The site in question on this bacterial glutaredoxin posed a problem of mixed chemistry: exposed aspartates and an arginine lay among valine, phenylalanine and proline side chains. A nanobody covering it had to bury nonpolar surface while leaving the charges with partners or with water.

Target sequence: MQPVTLYATATCPYCHRAEQLLAQKGVADVTLIRVDLDADARQRMVTVTGRRTVPQIFVGDTHVGGYDDLAALERAGKLDLLLAGA

Starting nanobody: QVQLVESGGGLVQAEGSLRLSCLVSGDVKYYISLGWYRQAPGKQREFVARINFNGKTYYADSVRGRFTISKDNSKKTLYLQMGSLQPEDTAVYYCRLRIRNYYWGQGTQVTVSS

Computed backbone of the complex, before any changes:
Amino acid sequence: MQPVTLYATATCPYCHRAEQLLAQKGVADVTLIRVDLDADARQRMVTVTGRRTVPQIFVGDTHVGGYDDLAALERAGKLDLLLAGA
Amino acid sequence: QVQLVESGGGLVQAEGSLRLSCLVSGDVKYYISLGWYRQAPGKQREFVARINFNGKTYYADSVRGRFTISKDNSKKTLYLQMGSLQPEDTAVYYCRLRIRNYYWGQGTQVTVSS
């Protein structure tokens, strides 16, 4: 299963929804990067995504996007394949 | 502006070891990952190992326990320590940097004789 990285803040509702969806898909090891606690991490998020908003989700090296993008992959039946490395 | 240069390849006997290096040049402060990929003649390029910006590492099953990926941020260098080498490890090894784009090195040949 590909590793998952989540850029988030403490009070972000869509970040929580992203965590819940990933847990439902059986992802046990999510690397959580708190951009509200680390300004360097926020700059890193902007550099690697071109986006300033949270959440931002990576599966392996693939930038999925935010919660809506993650949910769209799940609704399309494509999230399991991405998690598996396809 | 960003360039990756691999070195350290060569001919080695089975069960031997090699250490590959990849120098990352250019103004690279933030990235998603650095990694090693390999391509044997007539085969598709395949993943070997990856290290994220925060230091977390990932390995292909075929090399787990034999290869170690690491980086030295001060030298801007990615390493692959390859142990217990087998003829099946013979390939051109490529360094890759992931930011928003992918950057590839030119490759270094590793040949493992039986």

All structures and effects below were computed, by predicting each complex and comparing the interfaces, and none was measured. Numbering ran sequentially along each chain, without an antibody scheme. Every swap was in the binder, and each mutant was judged against the baseline, the best design up to that point.

In the starting model, CDR1 lay against the target helix running through D40 and R44, and CDR2 reached toward the target's N-terminus. CDR3 joined both loops around target D61.

Adding Y30V+F53W to the binder was predicted to make binding far weaker. In CDR1, Y30 had hydrogen-bonded to target D40 and rested against D40, Q43, R44 and T47, while F53 in CDR2 had leaned on target R44. Valine lacked tyrosine's reach and hydroxyl, and tryptophan added bulk. The mutant could not be placed reliably on the target, so neither explanation could be checked.

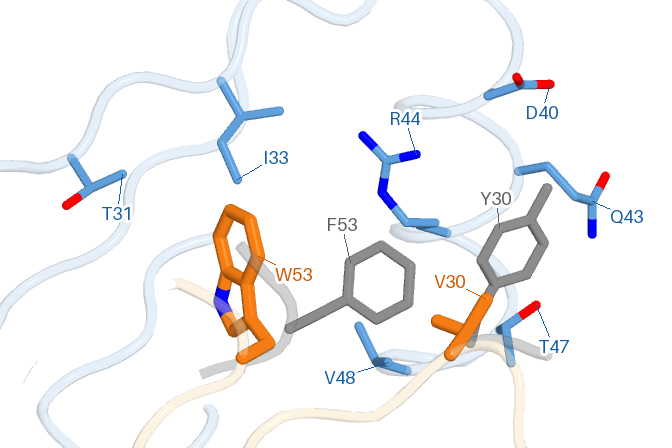
Y30V+F53W near target D40, Q43, R44 and T47, with old side chains in gray, new ones in orange and target residues in blue. Throughout, dashed lines are the polar contacts of just the one model drawn; the text goes by what most predictions agree on, which may be fewer bonds.

Were the binder to take on Y30W+Y31R, the expected result would be a large loss of binding. Tryptophan kept an aromatic ring at position 30 but changed its shape and removed the hydroxyl. Y31 had only grazed target R44 and V48, and an arginine there may have been repelled by R44. No dependable complex emerged.

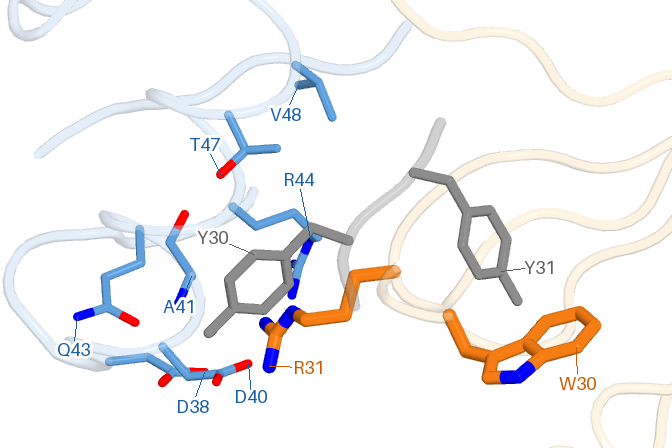
Y30W+Y31R laid onto the baseline pose, near target D40, Q43, R44 and V48.

In complex with the target, the S33R+R50I mutant was modelled as strongly affinity-reducing. Both original residues had held target D61, S33 from CDR1 by a hydrogen bond and R50 from CDR2 by a salt bridge. Isoleucine could not pair with a carboxylate, and arginine may have been too long for the serine's place. With the binding mode left uncertain, nothing suggested that the positive charge could simply be moved.

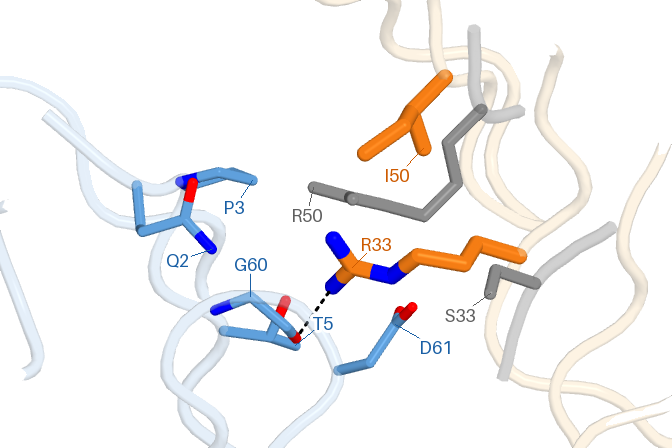
S33R+R50I near target G60 and D61.

Y31L+R100G was expected to weaken the complex greatly. Y31 had contributed little direct contact, whereas R100 in CDR3 had lain along target V48, T49 and G50 at the end of the helix. Glycine removed that side chain and probably loosened the loop, though the model offered no trustworthy arrangement to inspect.

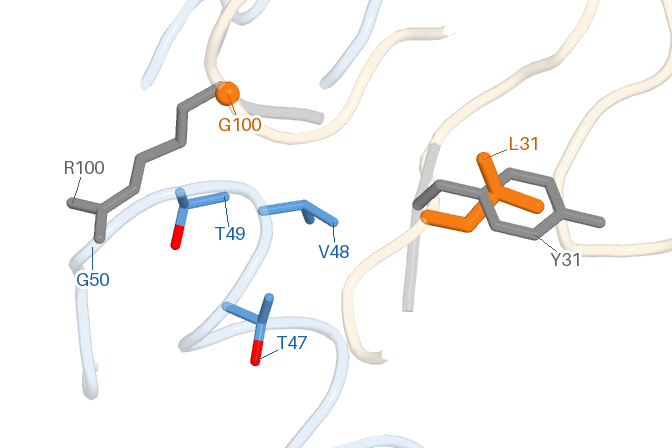
Y31L+R100G laid onto the baseline pose, near target T47, V48, T49 and G50.

Adding Y58K+R100G was likewise predicted to make binding much weaker, with no settled position on the target. Y58 in CDR2 had rested on target P3, a common pairing of rings that a flexible, charged lysine would imitate poorly. The recurrence of R100G cast suspicion on it, but its partner also disturbed a contact.

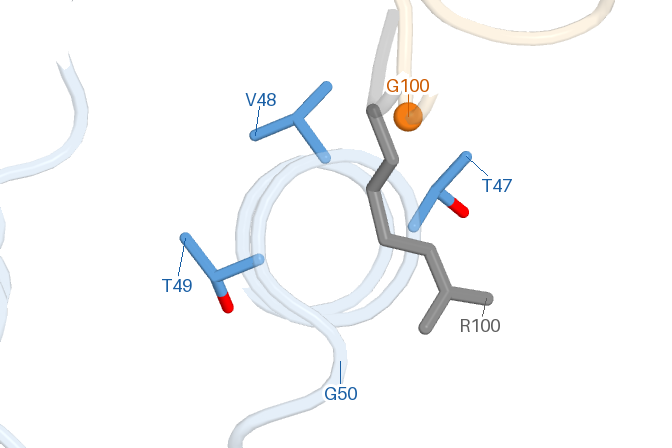
R100G laid onto the baseline pose, near target V48, T49 and G50.

With Y30A+R100I, the computed result was a severe loss of binding. Alanine stripped away the ring that had covered the target helix, and branched isoleucine was shorter than the arginine at the helix end. No credible pose remained, perhaps because both holds on that helix changed together.

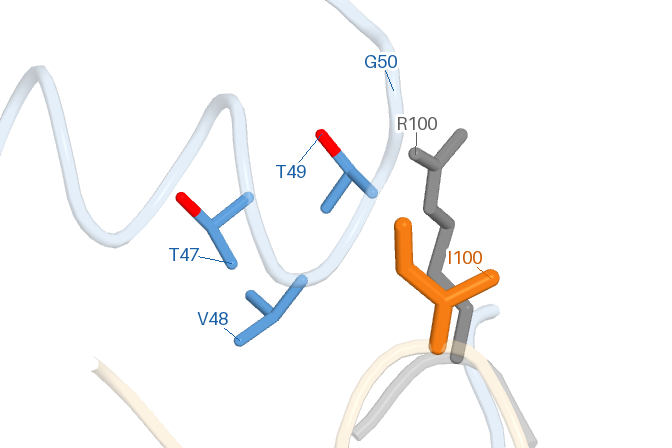
R100I laid onto the baseline pose, near target T47, V48, T49 and G50.

The R50E+Y58D mutant was predicted to reduce affinity sharply. Glutamate put a negative charge where R50 had paired with target D61, and aspartate replaced the ring against target P3. Repulsion and lost packing were both plausible, but the placement was too uncertain to tell.

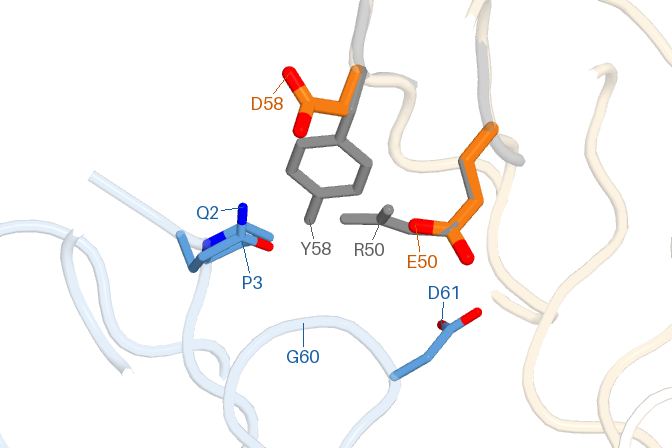
R50E+Y58D laid onto the baseline pose, near target Q2, P3, G60 and D61.

N54D+R98K was expected to strengthen the complex, and it became the baseline. Position 54 in CDR2 only brushed target T31, before and after. In CDR3, R98 had pressed against target D61 and hydrogen-bonded to its backbone, whereas K98 made only glancing contact. These contacts did not explain the gain, and neither swap could be credited alone.

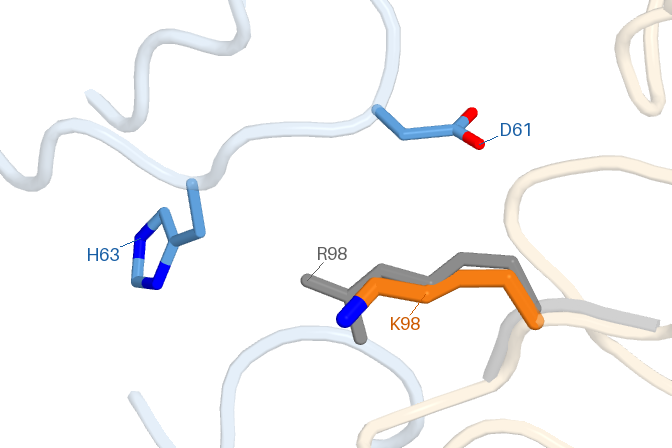
R98K near target D61 and H63.

Adding Y30D+I32V to this baseline was predicted to make binding far weaker, and the complex could not be modelled with confidence. Y30, now also hydrogen-bonded to target Q43, gave way to a short acid close to target D40, a likely repulsion. I32 in CDR1 had sat against target V48, F58 and D61, and valine trimmed it by one carbon.

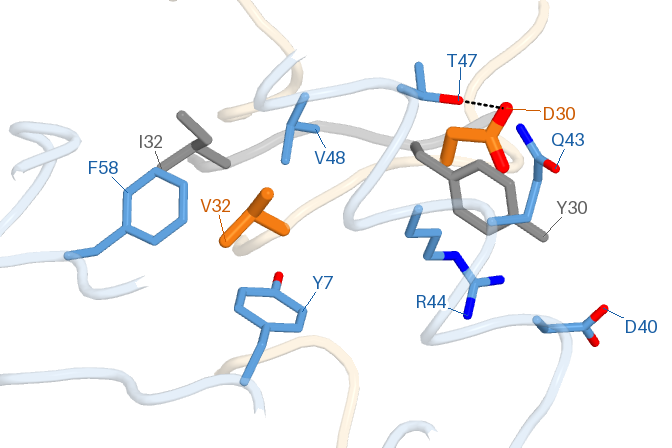
Y30D+I32V near target D40, Q43, R44, V48 and F58.

Were the binder to take on I32D+R100K, a large loss of binding would be expected. Aspartate brought a charge to the nonpolar patch of target V48 and F58, with the like charge of D61 next door. Lysine kept the charge of R100 but lacked its flat guanidinium group. The aspartate looked the harsher change, although no reliable structure was available to support that.

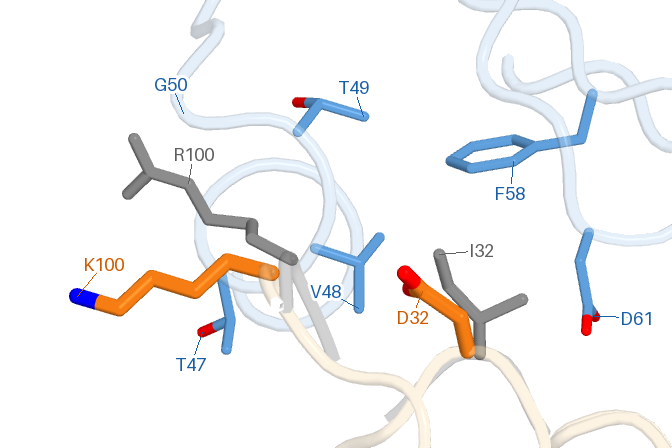
I32D+R100K laid onto the baseline pose, near target V48, T49, F58 and D61.

For the Y30D+R50K mutant, the prediction was a steep fall in affinity and an unresolved binding mode. Besides bridging to target D61, R50 had been hydrogen-bonding to target Q2, and lysine might not have served both. Because the Y30 ring was lost too, this said little about lysine itself.

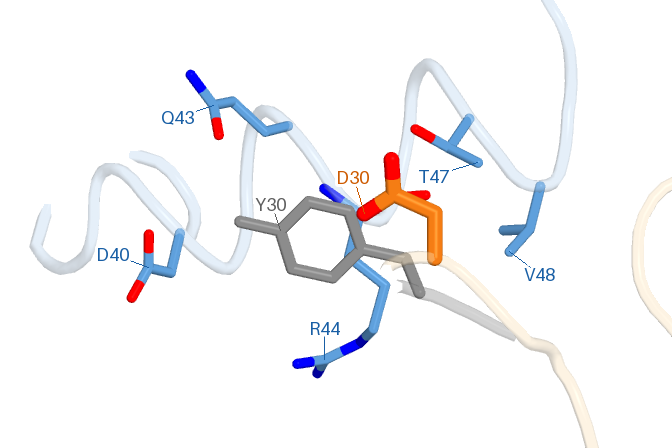
Y30D laid onto the baseline pose, near target D40, Q43, R44 and T47.

I32V+F53D was expected to strengthen the complex, and both swaps were carried forward. V32 kept the isoleucine's contacts with target V48, F58 and D61. D53 formed a salt bridge with target R44, which the phenylalanine had only leaned on, and binder S33 settled closer against target D61. The new charge pair was a plausible source of the gain. Since valine was tolerated here, Y30D became the likelier cause of the loss with Y30D+I32V.

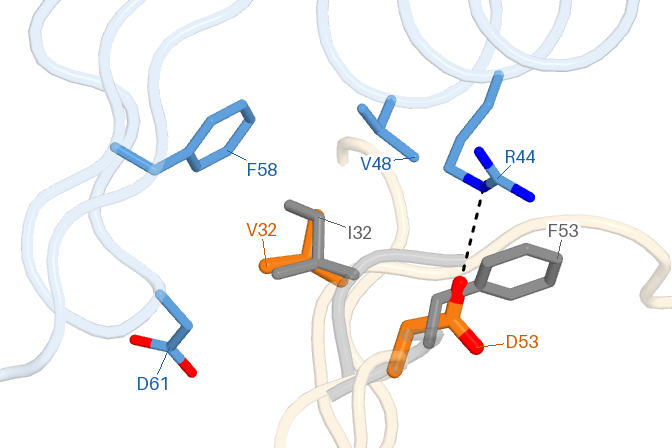
I32V+F53D near target R44, V48, F58 and D61.

Adding K56N+R96Y was predicted to make binding much weaker. K56 in CDR2 had lain on target P3, formed a salt bridge with D29 and hydrogen-bonded to T31; the shorter, neutral asparagine held no consistent contact. In CDR3, Y96 only skimmed target D61, where R96 had made a salt bridge. Binder I99 gained contact with target T47, but binder D54 lost its hydrogen bond to target T31, and binder Y58 let go of target Q2 and the A84 backbone. This suggested that the whole CDR2 edge had loosened.

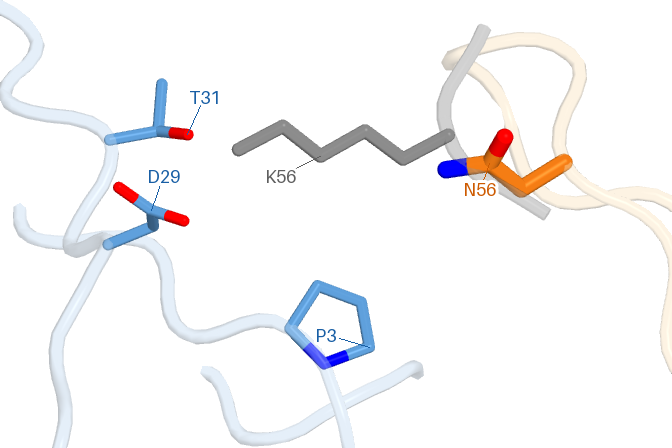
K56N near target P3, D29 and T31.

With D53M+R96Y, the computed result was an improvement in binding, and this became the baseline. M53 lay against target R44, and the salt bridge to that arginine passed to binder D54, which also traded its hydrogen bond with target T31 for packing. Y96 this time rested on target D61 and hydrogen-bonded to it, and binder Y102 added a hydrogen bond to the same residue. Binder S33 lost its close packing there, and K98 its backbone hydrogen bond.

Target R44 thus had both nonpolar cover and a countercharge, which may have helped. As R96Y appeared in both mutants, K56N was the more probable cause of the preceding loss.

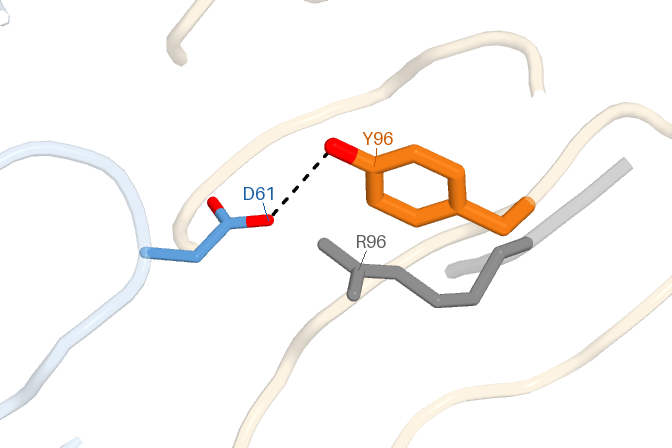
R96Y beside target D61.

The Y30D+K98N mutant was modelled as strongly affinity-reducing, with no dependable placement. Aspartate again replaced the ring on the target helix, while asparagine removed a positive side chain lying against target D61. Y30D had now fared badly with three different partners, which pointed toward it without clearing K98N.

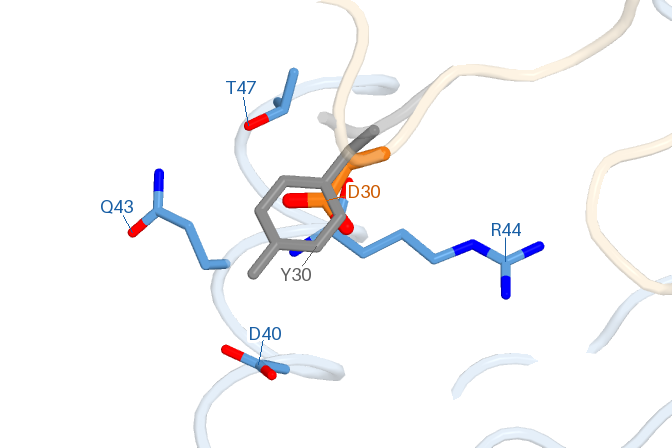
Y30D laid onto the baseline pose, near target D40, Q43, R44 and T47.

K29R+Y96E was expected to weaken the complex greatly. K29 in CDR1 had formed a salt bridge with target D40, which arginine could in principle have kept. Glutamate at position 96, however, replaced a hydrogen-bond donor to target D61 with a like charge. That seemed the likelier problem, although the mutant gave no trustworthy pose.

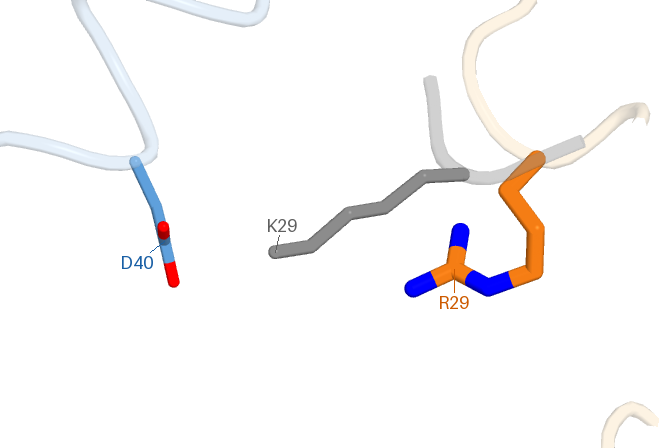
K29R laid onto the baseline pose, beside target D40.

Adding M53Q+R100T was predicted to make binding far weaker. Q53 scarcely reached target R44, and binder D54 lost both its salt bridge to R44 and its contact with target T31. T100 still met target V48 and T49 but no longer T47, while binder R50 shifted its packing from target D61 to G60. Glutamine offered neither methionine's nonpolar surface nor aspartate's charge, and threonine lacked arginine's length, so either could have contributed.

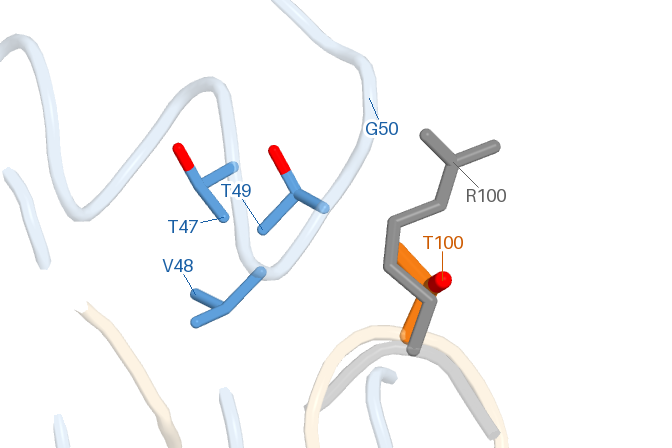
R100T near target T47, V48, T49 and G50.

Were the binder to take on Y58F+I99P, the predicted result would be a large loss of binding. Y58 had spread over target M1, Q2 and P3 and hydrogen-bonded to the backbone of A84, a bond phenylalanine could not make. Proline replaced the isoleucine against target T47 and may have distorted CDR3. The model found no convincing complex.

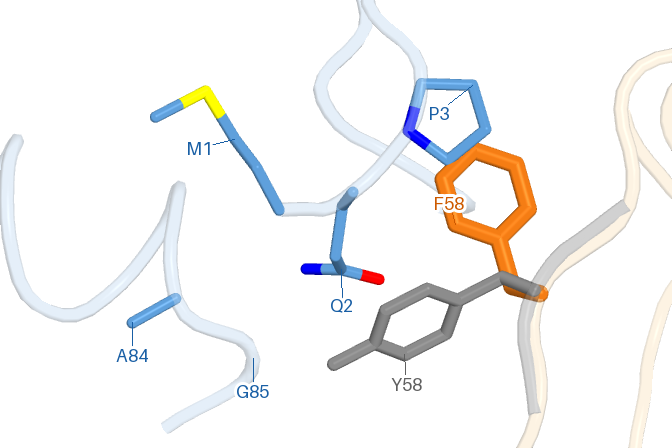
Y58F laid onto the baseline pose, near target M1, Q2, P3 and A84.

The Y31R+Y58F mutant was also computed to be strongly affinity-reducing, and its position on the target was uncertain. Arginine again replaced a tyrosine lying just at the edge of target R44 and V48, and position 58 again lost its hydroxyl. Each swap had already appeared in another poor mutant, so neither could be singled out.

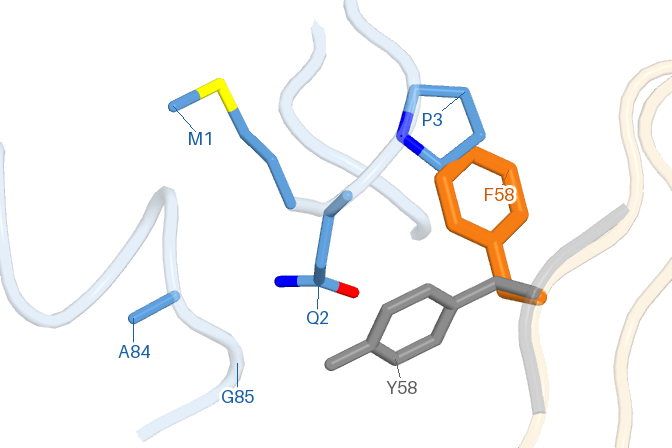
Y58F laid onto the baseline pose, near target M1, Q2, P3 and A84.

The best design overall was the baseline reached with D53M+R96Y. It differed from the start by I32V+F53M+N54D+R96Y+R98K, had a confidently modelled interface, and was predicted to bind far better than the starting nanobody.

Final nanobody: QVQLVESGGGLVQAEGSLRLSCLVSGDVKYYVSLGWYRQAPGKQREFVARINMDGKTYYADSVRGRFTISKDNSKKTLYLQMGSLQPEDTAVYYCYLKIRNYYWGQGTQVTVSS

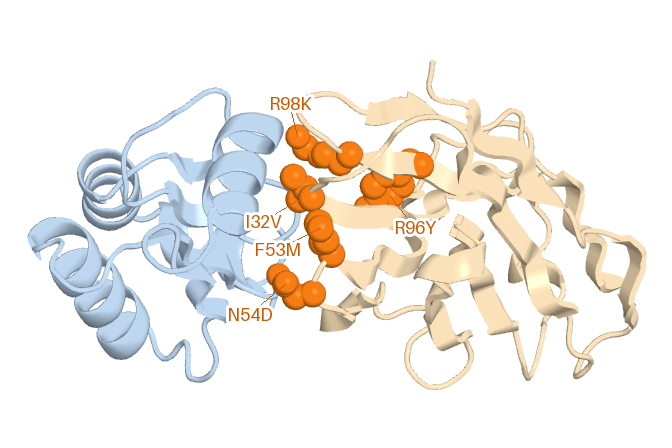
The whole final complex, with the target in pale blue, the binder in pale orange and the side chains that differ from the start as orange spheres.

Because swaps always came in pairs, the preferences for single positions were inferences. Along the target helix, the predictions favored tyrosine at binder position 30, lying flat and hydrogen-bonding to target D40, with binder K29 supplying a countercharge. They favored a long arginine at position 100 over the helix end, and valine or isoleucine at 32 against target V48 and F58. Target R44 was best served by a nonpolar methionine at binder position 53 next to an aspartate at 54.

Around target D61, the predictions favored donors and positive side chains from the binder: S33, R50, Y96, K98 and Y102. At the other edge they favored binder K56, long enough to reach target D29 and T31, and binder Y58, with its ring on the target's N-terminus and its hydroxyl on the A84 backbone.

Every mutant that replaced binder Y30, R50, K56, Y58 or R100 was predicted to bind far worse, even when the replacement was chemically similar. The predictions also argued against acids facing target D40 or D61, or placed on its V48 and F58 patch; the place they favored for a new negative charge was beside target R44.